Biochemist: The target is the O-methyltransferase domain-containing protein from Methyloceanibacter stevinii, possibly just one domain of it. The site mixes acidic and greasy side chains across loops and strands. How does a nanobody cover the greasy ones without stranding charges and backbone groups away from water?

Target: MLDDAMRLFDVLEFADRIEFLPGDAREEVPAVADIYVLKSVLQQHDDKDAAAILENCRRAMTPGARLVVHERLMPEDPSADPEAIMIDLHMMAITGGKTRTLAEMESLISSAGLSVAGHRKTSGGMTAIDVRTP

Starting nanobody: QVQLQESGGGLVQPGGSLRLSCAASGLISSLRRMSWYRQAPGKERELVATTGNSYRPPQYADSVKGRFTISRDNAKNTVSLQMNSLKPEDTAVYYCNLVVKGLFDSDEYWGQGTQVTVSS

Predicted structure:
Amino acid sequence: MLDDAMRLFDVLEFADRIEFLPGDAREEVPAVADIYVLKSVLQQHDDKDAAAILENCRRAMTPGARLVVHERLMPEDPSADPEAIMIDLHMMAITGGKTRTLAEMESLISSAGLSVAGHRKTSGGMTAIDVRTP
Amino acid sequence: QVQLQESGGGLVQPGGSLRLSCAASGLISSLRRMSWYRQAPGKERELVATTGNSYRPPQYADSVKGRFTISRDNAKNTVSLQMNSLKPEDTAVYYCNLVVKGLFDSDEYWGQGTQVTVSS
């Protein structure tokens, strides 16, 4: 089933291979693909494990490939989105993960040796982040 | 810094064949679509063929279906157009077109064009 980020990307006209990564991608070597998608994956992990997932993606990506990180982000002002606060508490209790601000996500992505090319809000209060190898 | 280089044009008799080639250099993204367009004297530029991918077959203008075949070599970033059963009305400058897609933008590139002349 196609992801909302992929509809925003209009990817069916441009990509040959799209790879959706599982929630424990730390342990799997992703297949070669044009687009890798982490949908609601990084929020399931603390910073250490999330960085490991991103590093695995970086190692699998060819120079022309793209990574899409697609999940709900925490607003910089927590009072602006009470639902995000409730989701963060829930994720912490279930997975040990966290919901991150855009700044936190950009910092995490950079720490893994990747770069953010842009971002855009999508349906359901989620954000798609376009991530590339440097 | 993407550059497109076309080759393979020329003069051919009706019923003959030509193979056009376009090589892209400096390509950074694997998210791309390559097409051939043509422009005859006094006419608007028109789409001839667009590469397919794993999710879509190649697409062709009705006037060339069954006679022209587009193919690509991803390893060399090259697209080719095999033109069979050529007719005088196929006479035109043929242009390679590349669209490179980002999540939030796209860039379009054109080659210089290569002349195809079908003349008895």
């Amino acid at each position: 089933m196609l992801d909302d980020a992929m509809r925003l990307f209009d990817v069916l006209e441009f990509a040959d291979r799209i790879e959706f990564l599982p929630g424990d991608a730390r342990e799997e070597v992703p297949a070669v693909a044009d687009i890798y998608v982490l949908k609601s994956v990084l929020q399931q992990h603390d910073d250490k494990d999330a960085a490991a997932i991103l590093e695995n993606c970086r190692r699998a990506m060819t120079p022309g490939a793209r990574l899409v990180v697609h999940e709900r982000l925490m607003p910089e002002d927590p009072s602006a989105d009470p639902e995000a606060i409730m989701i963060d508490l829930h994720m912490m209790a279930i997975t040990g993960g966290k919901t991150r601000t855009l700044a936190e996500m950009e910092s995490l992505i950079s720490s893994a040796g990747l770069s953010v090319a842009g971002h855009r809000k999508t349906s359901g209060g989620m954000t798609a982040i376009d991530v590339r190898t440097p | 810094q993407v550059q497109l280089q076309e080759s393979g044009g020329g003069l051919v008799q009706p019923g003959g064949s030509l193979r056009l080639s376009c090589a892209a250099s400096g390509l950074i993204s694997s998210l791309r679509r390559m097409s051939w367009y043509r422009q005859a004297p006094g006419k608007e530029r028109e789409l001839v063929a667009t590469t397919g991918n794993s999710y879509r077959p190649p697409q062709y203008a009705d006037s060339v279906k069954g006679r022209f075949t587009i193919s690509r070599d991803n390893a060399k970033n090259t697209v080719s157009l095999q033109m069979n059963s050529l007719k005088p009305e196929d006479t035109a400058v043929y242009y390679c077109n590349l669209v490179v897609k980002g999540l939030f933008d796209s860039d379009e590139y054109w080659g210089q064009g290569t002349q195809v002349t079908v003349s008895s």

Structural biologist: It has to replace that water with suitable partners. All structures and binding outcomes here are computed, not measured. Numbering runs sequentially along each chain, without an antibody scheme. Each trial is compared with the reference, the best design so far, beginning with the starting nanobody, which has no reliable modelled pose.

Biochemist: Does Ser29→Arg, in the binder's CDR1, improve, impair or maintain binding?

Structural biologist: It likely impairs it. Arginine adds length and positive charge, but neither version settles convincingly on the target, so there are no contacts to explain the drop.

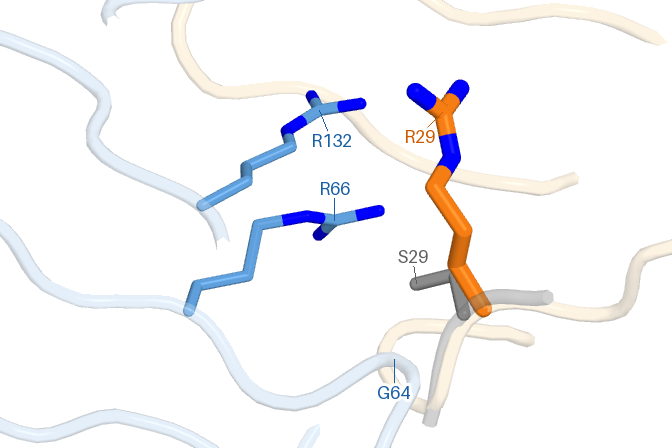
Ser29→Arg near target Gly64, Arg66 and Arg132, with the old side chain gray, the new one orange and target residues blue. These views use one predicted model apiece and draw its polar contacts as dashes; the discussion ignores those that don't recur across predictions.

Biochemist: Does Arg32→Val, also in CDR1, leave affinity intact?

Structural biologist: Predicted affinity actually increases, and this becomes the reference. A pose now emerges, with Val32 just grazing target Phe14. So light a touch hardly explains the gain; shedding a long, charged side chain may help the loop settle.

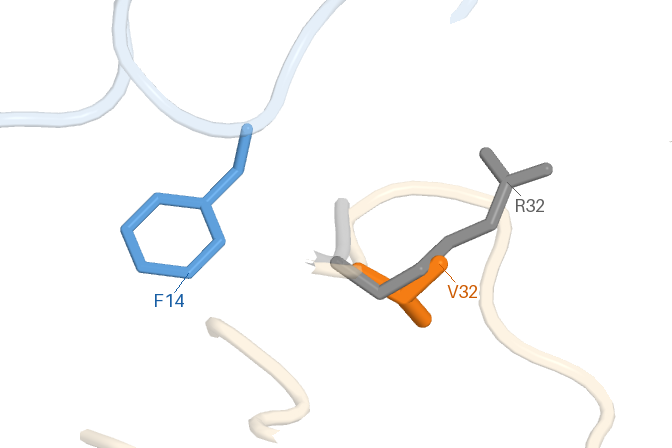
Arg32→Val beside target Phe14.

Biochemist: Does Phe104→Tyr, in CDR3, compromise binding relative to the reference?

Structural biologist: Yes, the prediction is weaker. The phenylalanine rests against target Phe9, Gly118, His119, Arg120, Ala128 and Asp130, and its backbone hydrogen-bonds to Arg120. Tyrosine keeps only Gly118, and a new contact between binder Lys101 and target Asp10 doesn't compensate. I infer that the added hydroxyl fits this patch poorly.

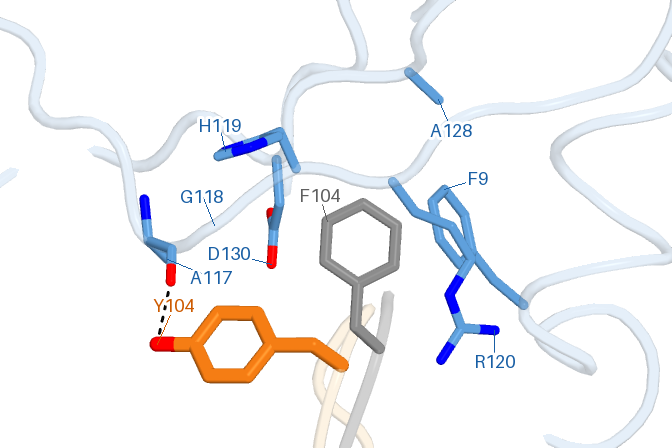
Phe104→Tyr with target Phe9, Gly118, His119, Arg120, Ala128 and Asp130.

Biochemist: Tell me what Tyr55→Gly + Lys101→Arg does to affinity.

Structural biologist: It lowers predicted affinity sharply. In the reference, CDR2's Tyr55 covers target Leu12, Ala15, Asp16 and Ile18. CDR3's Lys101 hydrogen-bonds to the target's Phe9 backbone, lies along Val11 and Phe14, and bonds to Arg66 through its own backbone. With the ring gone and the amine replaced by a broader group, no dependable pose remains. Either swap could be responsible.

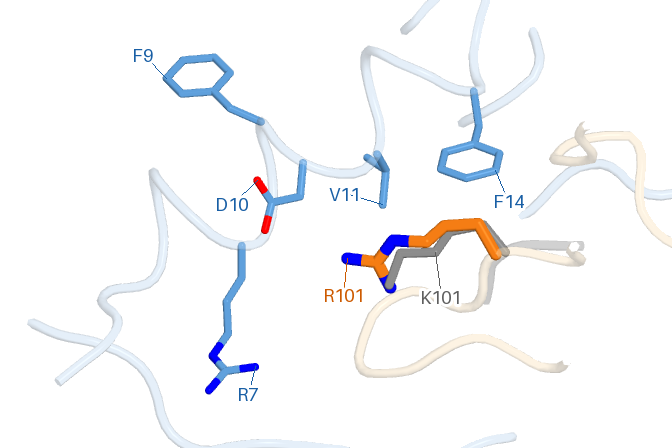
Lys101→Arg near target Phe9, Asp10, Val11 and Phe14.

Biochemist: I can only afford variants that improve binding. Does Asn53→Trp, in CDR2, qualify?

Structural biologist: It doesn't; predicted binding falls steeply. Asn53 hydrogen-bonds to the backbone of target Leu12, Glu13 and Ala15. With tryptophan the binder can't be placed reliably, probably because a bulky ring cannot stand in for a small polar group so close to the target's main chain.

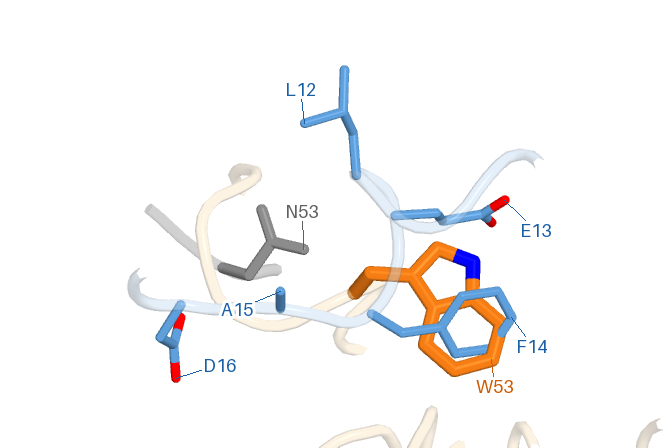
Asn53→Trp laid onto the earlier design's pose, beside target Leu12 through Asp16.

Biochemist: What is your estimate for Leu103→Pro + Phe104→Gly, in CDR3?

Structural biologist: It likely impairs binding severely. Leu103 nestles against target Phe9, Val68 and Asp130, with a backbone hydrogen bond to Asp130, while Phe104 covers the neighboring patch. The variant has no trustworthy pose. Proline lacks a backbone NH and glycine has no ring to bury, so both are plausible causes.

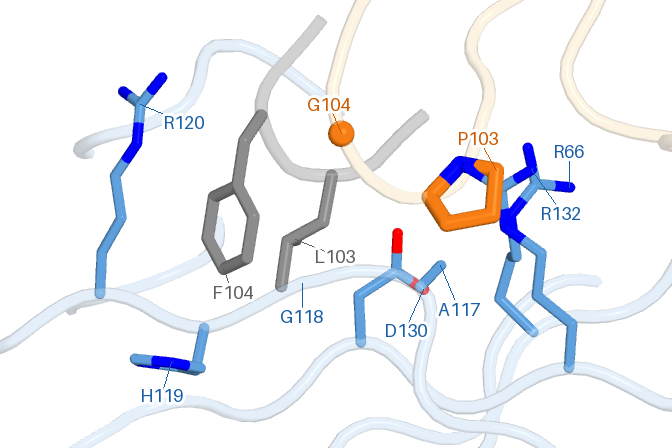
Leu103→Pro + Phe104→Gly laid onto the earlier design's pose, near target Arg66, His119, Arg120 and Asp130.

Biochemist: Is affinity preserved with Ile28→Thr + Ser54→Gly?

Structural biologist: It is actually predicted to rise, and both swaps enter the reference. In CDR1, Ile28 touches target Pro63 and shares a backbone hydrogen bond with Gly64; threonine only brushes Gly64. In CDR2, Ser54 bonds to target Asp16 through both side chain and backbone; glycine keeps the backbone bond. These thinner contacts don't explain the gain. Glycine might ease the turn, but neither swap can be credited separately.

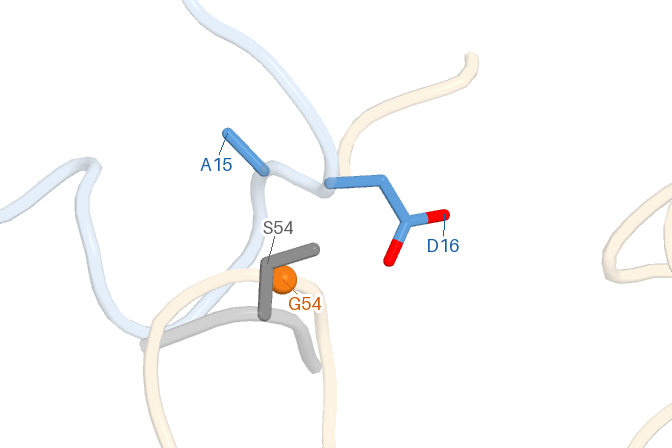
Ser54→Gly beside target Ala15 and Asp16.

Biochemist: Does Tyr55→Asn compromise binding?

Structural biologist: Yes, badly, in the prediction. In this reference the tyrosine lies across target Leu12, Ala15, Arg17 and Ile18, and its hydroxyl bonds to the Ile18 backbone. Asparagine leaves the pose uncertain. It can form hydrogen bonds, but presumably lacks the reach and the broad nonpolar face.

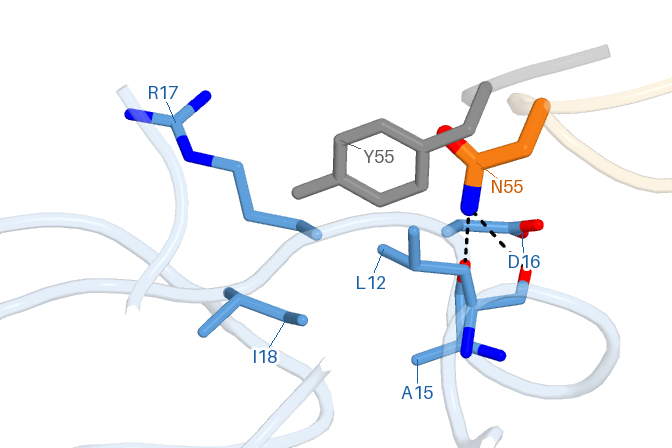
Tyr55→Asn with target Leu12, Ala15, Asp16, Arg17 and Ile18.

Biochemist: What does Tyr55→Gly do on its own?

Structural biologist: It greatly lowers predicted affinity. Glycine offers neither the ring over target Leu12 and Ile18 nor the hydroxyl, and no clear pose survives. This swap is damaging by itself, so the earlier pair cannot tell us whether arginine is tolerated at binder position 101.

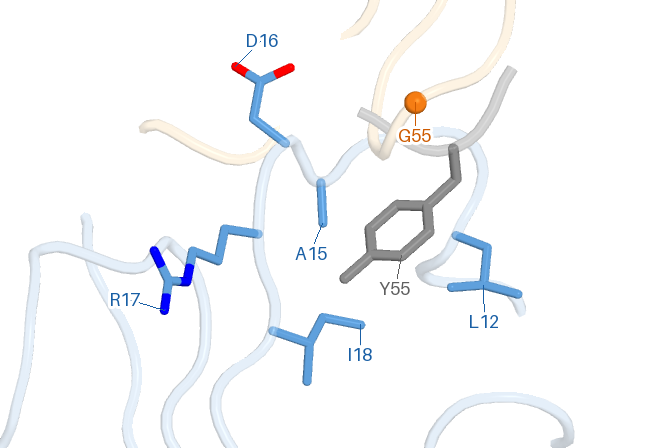
Tyr55→Gly laid onto the earlier design's pose, with target Leu12 and Ala15 through Ile18.

Biochemist: Does Tyr55→Phe earn a place in my budget?

Structural biologist: No, modelled binding goes down. Phenylalanine keeps the contacts with target Leu12, Ala15, Arg17 and Ile18 and adds Asp16, but loses the hydrogen bond to the Ile18 backbone. The loss is milder than with asparagine or glycine, suggesting that the ring holds the pose and the hydroxyl strengthens it.

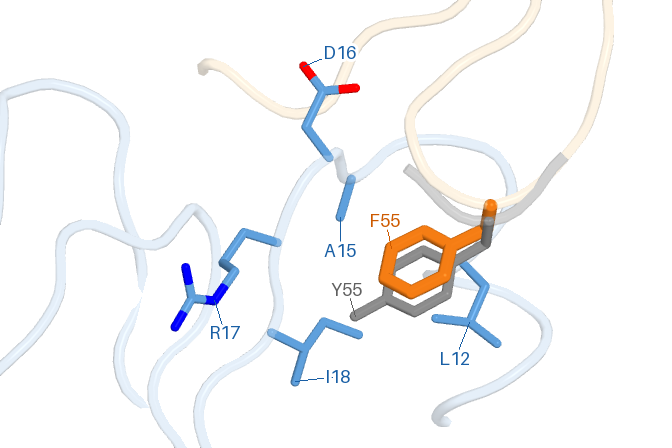
Tyr55→Phe against target Leu12, Ala15, Asp16, Arg17 and Ile18.

Biochemist: Would Gly102→Ser + Phe104→Gly help, hurt or make no difference?

Structural biologist: It likely hurts a great deal. CDR3's Gly102 only skims target Arg66, whereas Phe104 meets target Phe9, Gly118, His119, Arg120 and Asp130. The variant finds no convincing placement. I suspect the missing ring, though serine could also constrain the loop, and this pair doesn't separate them.

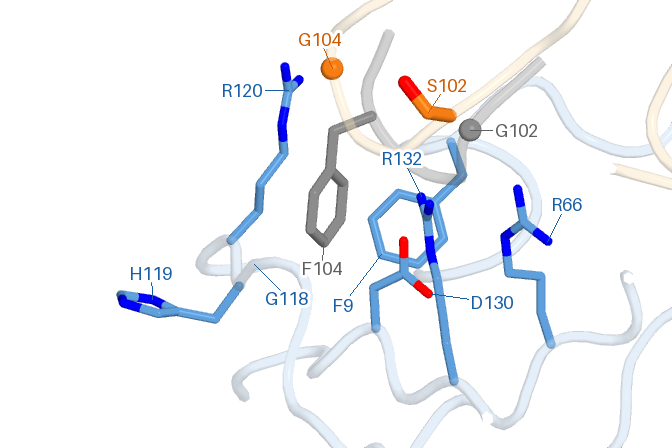
Gly102→Ser + Phe104→Gly near target Phe9, Arg66, His119, Arg120 and Asp130.

Biochemist: Does affinity hold with Ser29→Ala + Leu31→Ile, in CDR1?

Structural biologist: No, predicted affinity drops a long way. Ser29 has only glancing contact with target Gly64 and Arg66, while Leu31 sits among target Phe14, Ala15, Asp34 and Ile35. After both swaps, the pose is unresolved. Leucine's closer involvement makes it the likelier culprit, though the pair alone cannot show that.

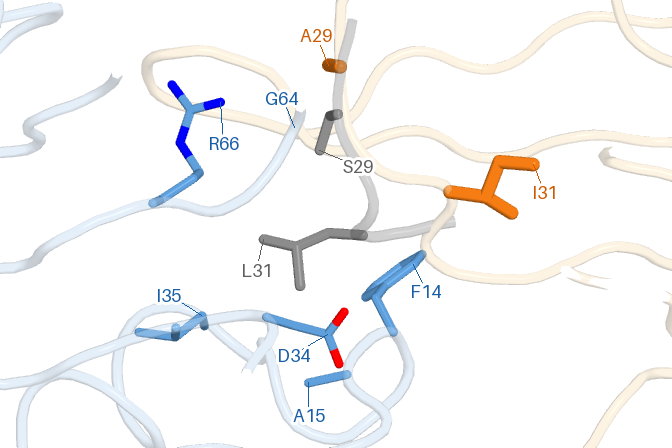
Ser29→Ala + Leu31→Ile laid onto the earlier design's pose, near target Phe14, Ala15, Asp34, Ile35, Gly64 and Arg66.

Biochemist: Is Asn53→Ala + Arg56→Lys, in CDR2, a setback against the reference?

Structural biologist: Yes, a large predicted one. Asn53 bonds to the backbone of target Leu12 and Glu13, and Arg56 holds Glu13 by both a salt bridge and a hydrogen bond to its backbone. The variant has no credible pose. Alanine's side chain cannot hydrogen-bond, and lysine keeps the charge without arginine's geometry; either could matter.

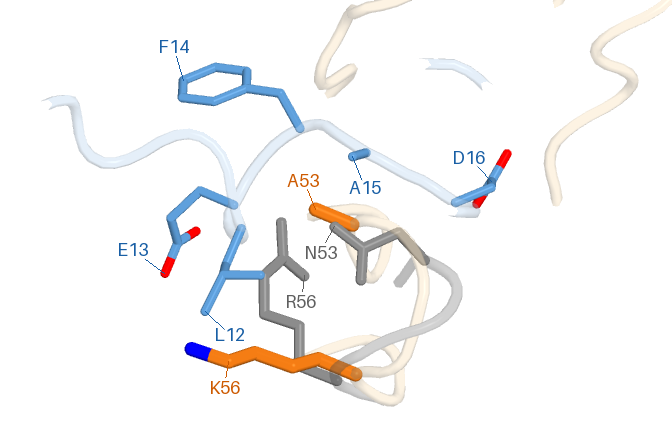
Asn53→Ala + Arg56→Lys laid onto the earlier design's pose, beside target Leu12 through Asp16.

Biochemist: And what happens to affinity with Lys101→Leu?

Structural biologist: The computed affinity is much lower. The lysine lies against target Phe14 and hydrogen-bonds to the Phe9 backbone; with leucine the binder has no settled position. Leucine could supply greasy contact, so the missing amine, or the length that delivers it, probably accounts for the loss.

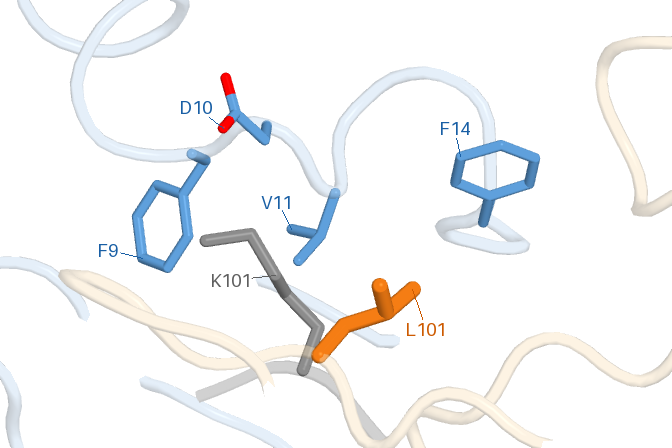
Lys101→Leu near target Phe9, Asp10, Val11 and Phe14.

Biochemist: Is Asn53→Ser worth paying for?

Structural biologist: It is; predicted binding goes up, and it joins the reference. Serine keeps the bond to the target's Leu12 backbone, gives up the one to Glu13, and touches Glu13 and Phe14 instead of Ala15 and Asp16. Binder Gly54 gains a backbone-to-backbone bond with target Ala15, and binder Lys101 reaches target Asp10. Binder Arg56 picks up target Leu12 but loses its bond to the Glu13 backbone. A smaller residue that still hydrogen-bonds seems to let CDR2 seat better.

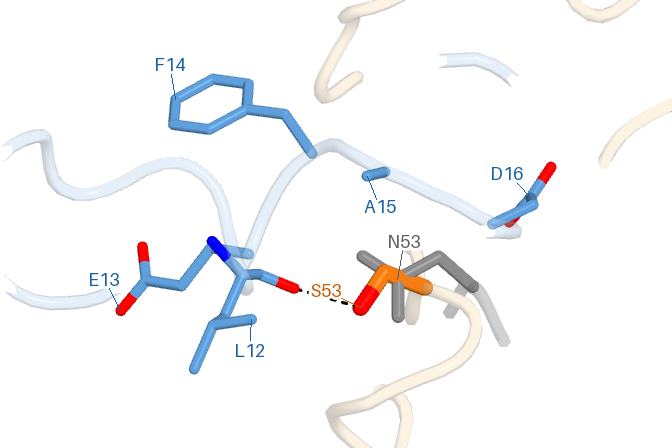
Asn53→Ser beside target Leu12, Glu13, Phe14, Ala15 and Asp16.

Biochemist: Estimate the effect of Leu31→Ile alone.

Structural biologist: It likely impairs binding heavily. Leucine fits among target Phe14, Ala15, Asp34 and Ile35, and isoleucine yields no reliable pose. They are equally large and similarly greasy, so I suspect shape: isoleucine branches closer to the backbone. This swap could account for the earlier loss without any contribution from Ser29→Ala.

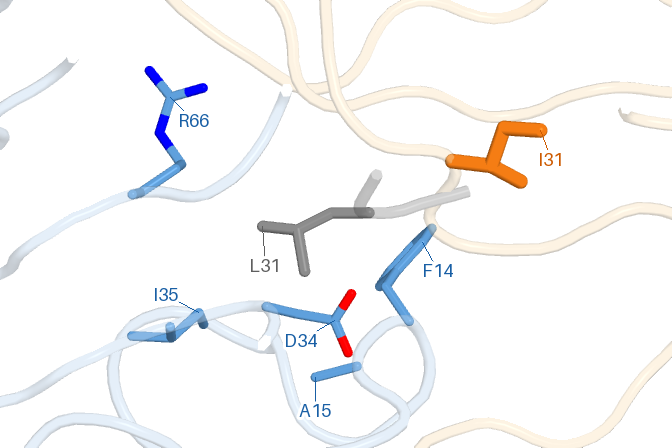
Leu31→Ile laid onto the earlier design's pose, with target Phe14, Ala15, Asp34, Ile35 and Arg66.

Biochemist: Does Gly54→Tyr + Tyr55→Trp leave affinity intact?

Structural biologist: No, it is predicted to plunge. Gly54's backbone bonds to target Ala15 and Asp16, and Tyr55 supplies its ring and the bond to target Ile18. With both enlarged, the pose is lost. Crowding is plausible, as is losing the position 55 hydroxyl, but neither swap is isolated.

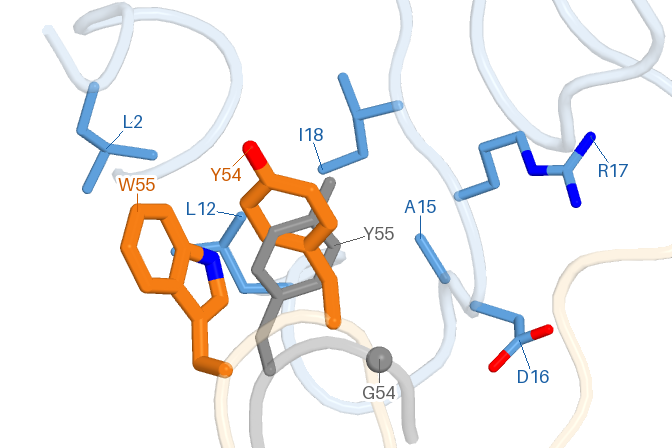
Gly54→Tyr + Tyr55→Trp near target Leu2, Leu12 and Ala15 through Ile18.

Biochemist: Which design is best overall?

Structural biologist: The one carrying Ile28→Thr + Arg32→Val + Asn53→Ser + Ser54→Gly. Its predicted binding is far better than the start's, with moderate confidence in the interface.

Final nanobody: QVQLQESGGGLVQPGGSLRLSCAASGLTSSLVRMSWYRQAPGKERELVATTGSGYRPPQYADSVKGRFTISRDNAKNTVSLQMNSLKPEDTAVYYCNLVVKGLFDSDEYWGQGTQVTVSS

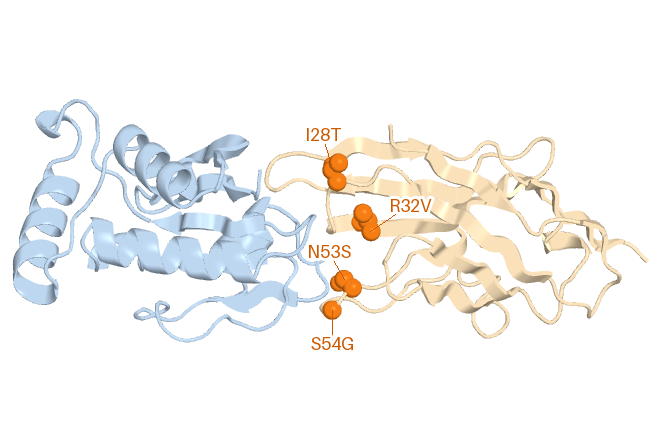
The final complex, with the target pale blue, the binder pale orange and side chains that differ from the start as orange spheres.

Biochemist: So what does this target want from a binder?

Structural biologist: The predictions favor nonpolar side chains of the right shape, supported by hydrogen bonds to the target's backbone. Binder Leu31 fits by target Phe14 and Ile35, while binder Leu103 and Phe104 cover target Phe9 and the adjacent strands. Binder Tyr55 needs both ring and hydroxyl at target Ile18, and binder Lys101 reaches the target's Phe9 backbone. Against the target loop from Leu12 to Asp16, the preferred binder residues are small: serine at 53 and glycine at 54, the latter gained only in a pair. Valine beats arginine at binder position 32.

Around these, binder Arg33 forms a salt bridge with target Glu13, framework Arg72 and Lys76 pair with target Asp16, and binder Lys76 and Ser30 engage target Asp34, though no trial tests those positions.

In the binder, the predictions argue against arginine at 29, bulk at 53, removing the ring at 55 and leucine at 101. They also discourage swaps that look conservative: Leu31→Ile, Tyr55→Phe and Phe104→Tyr all weaken modelled binding.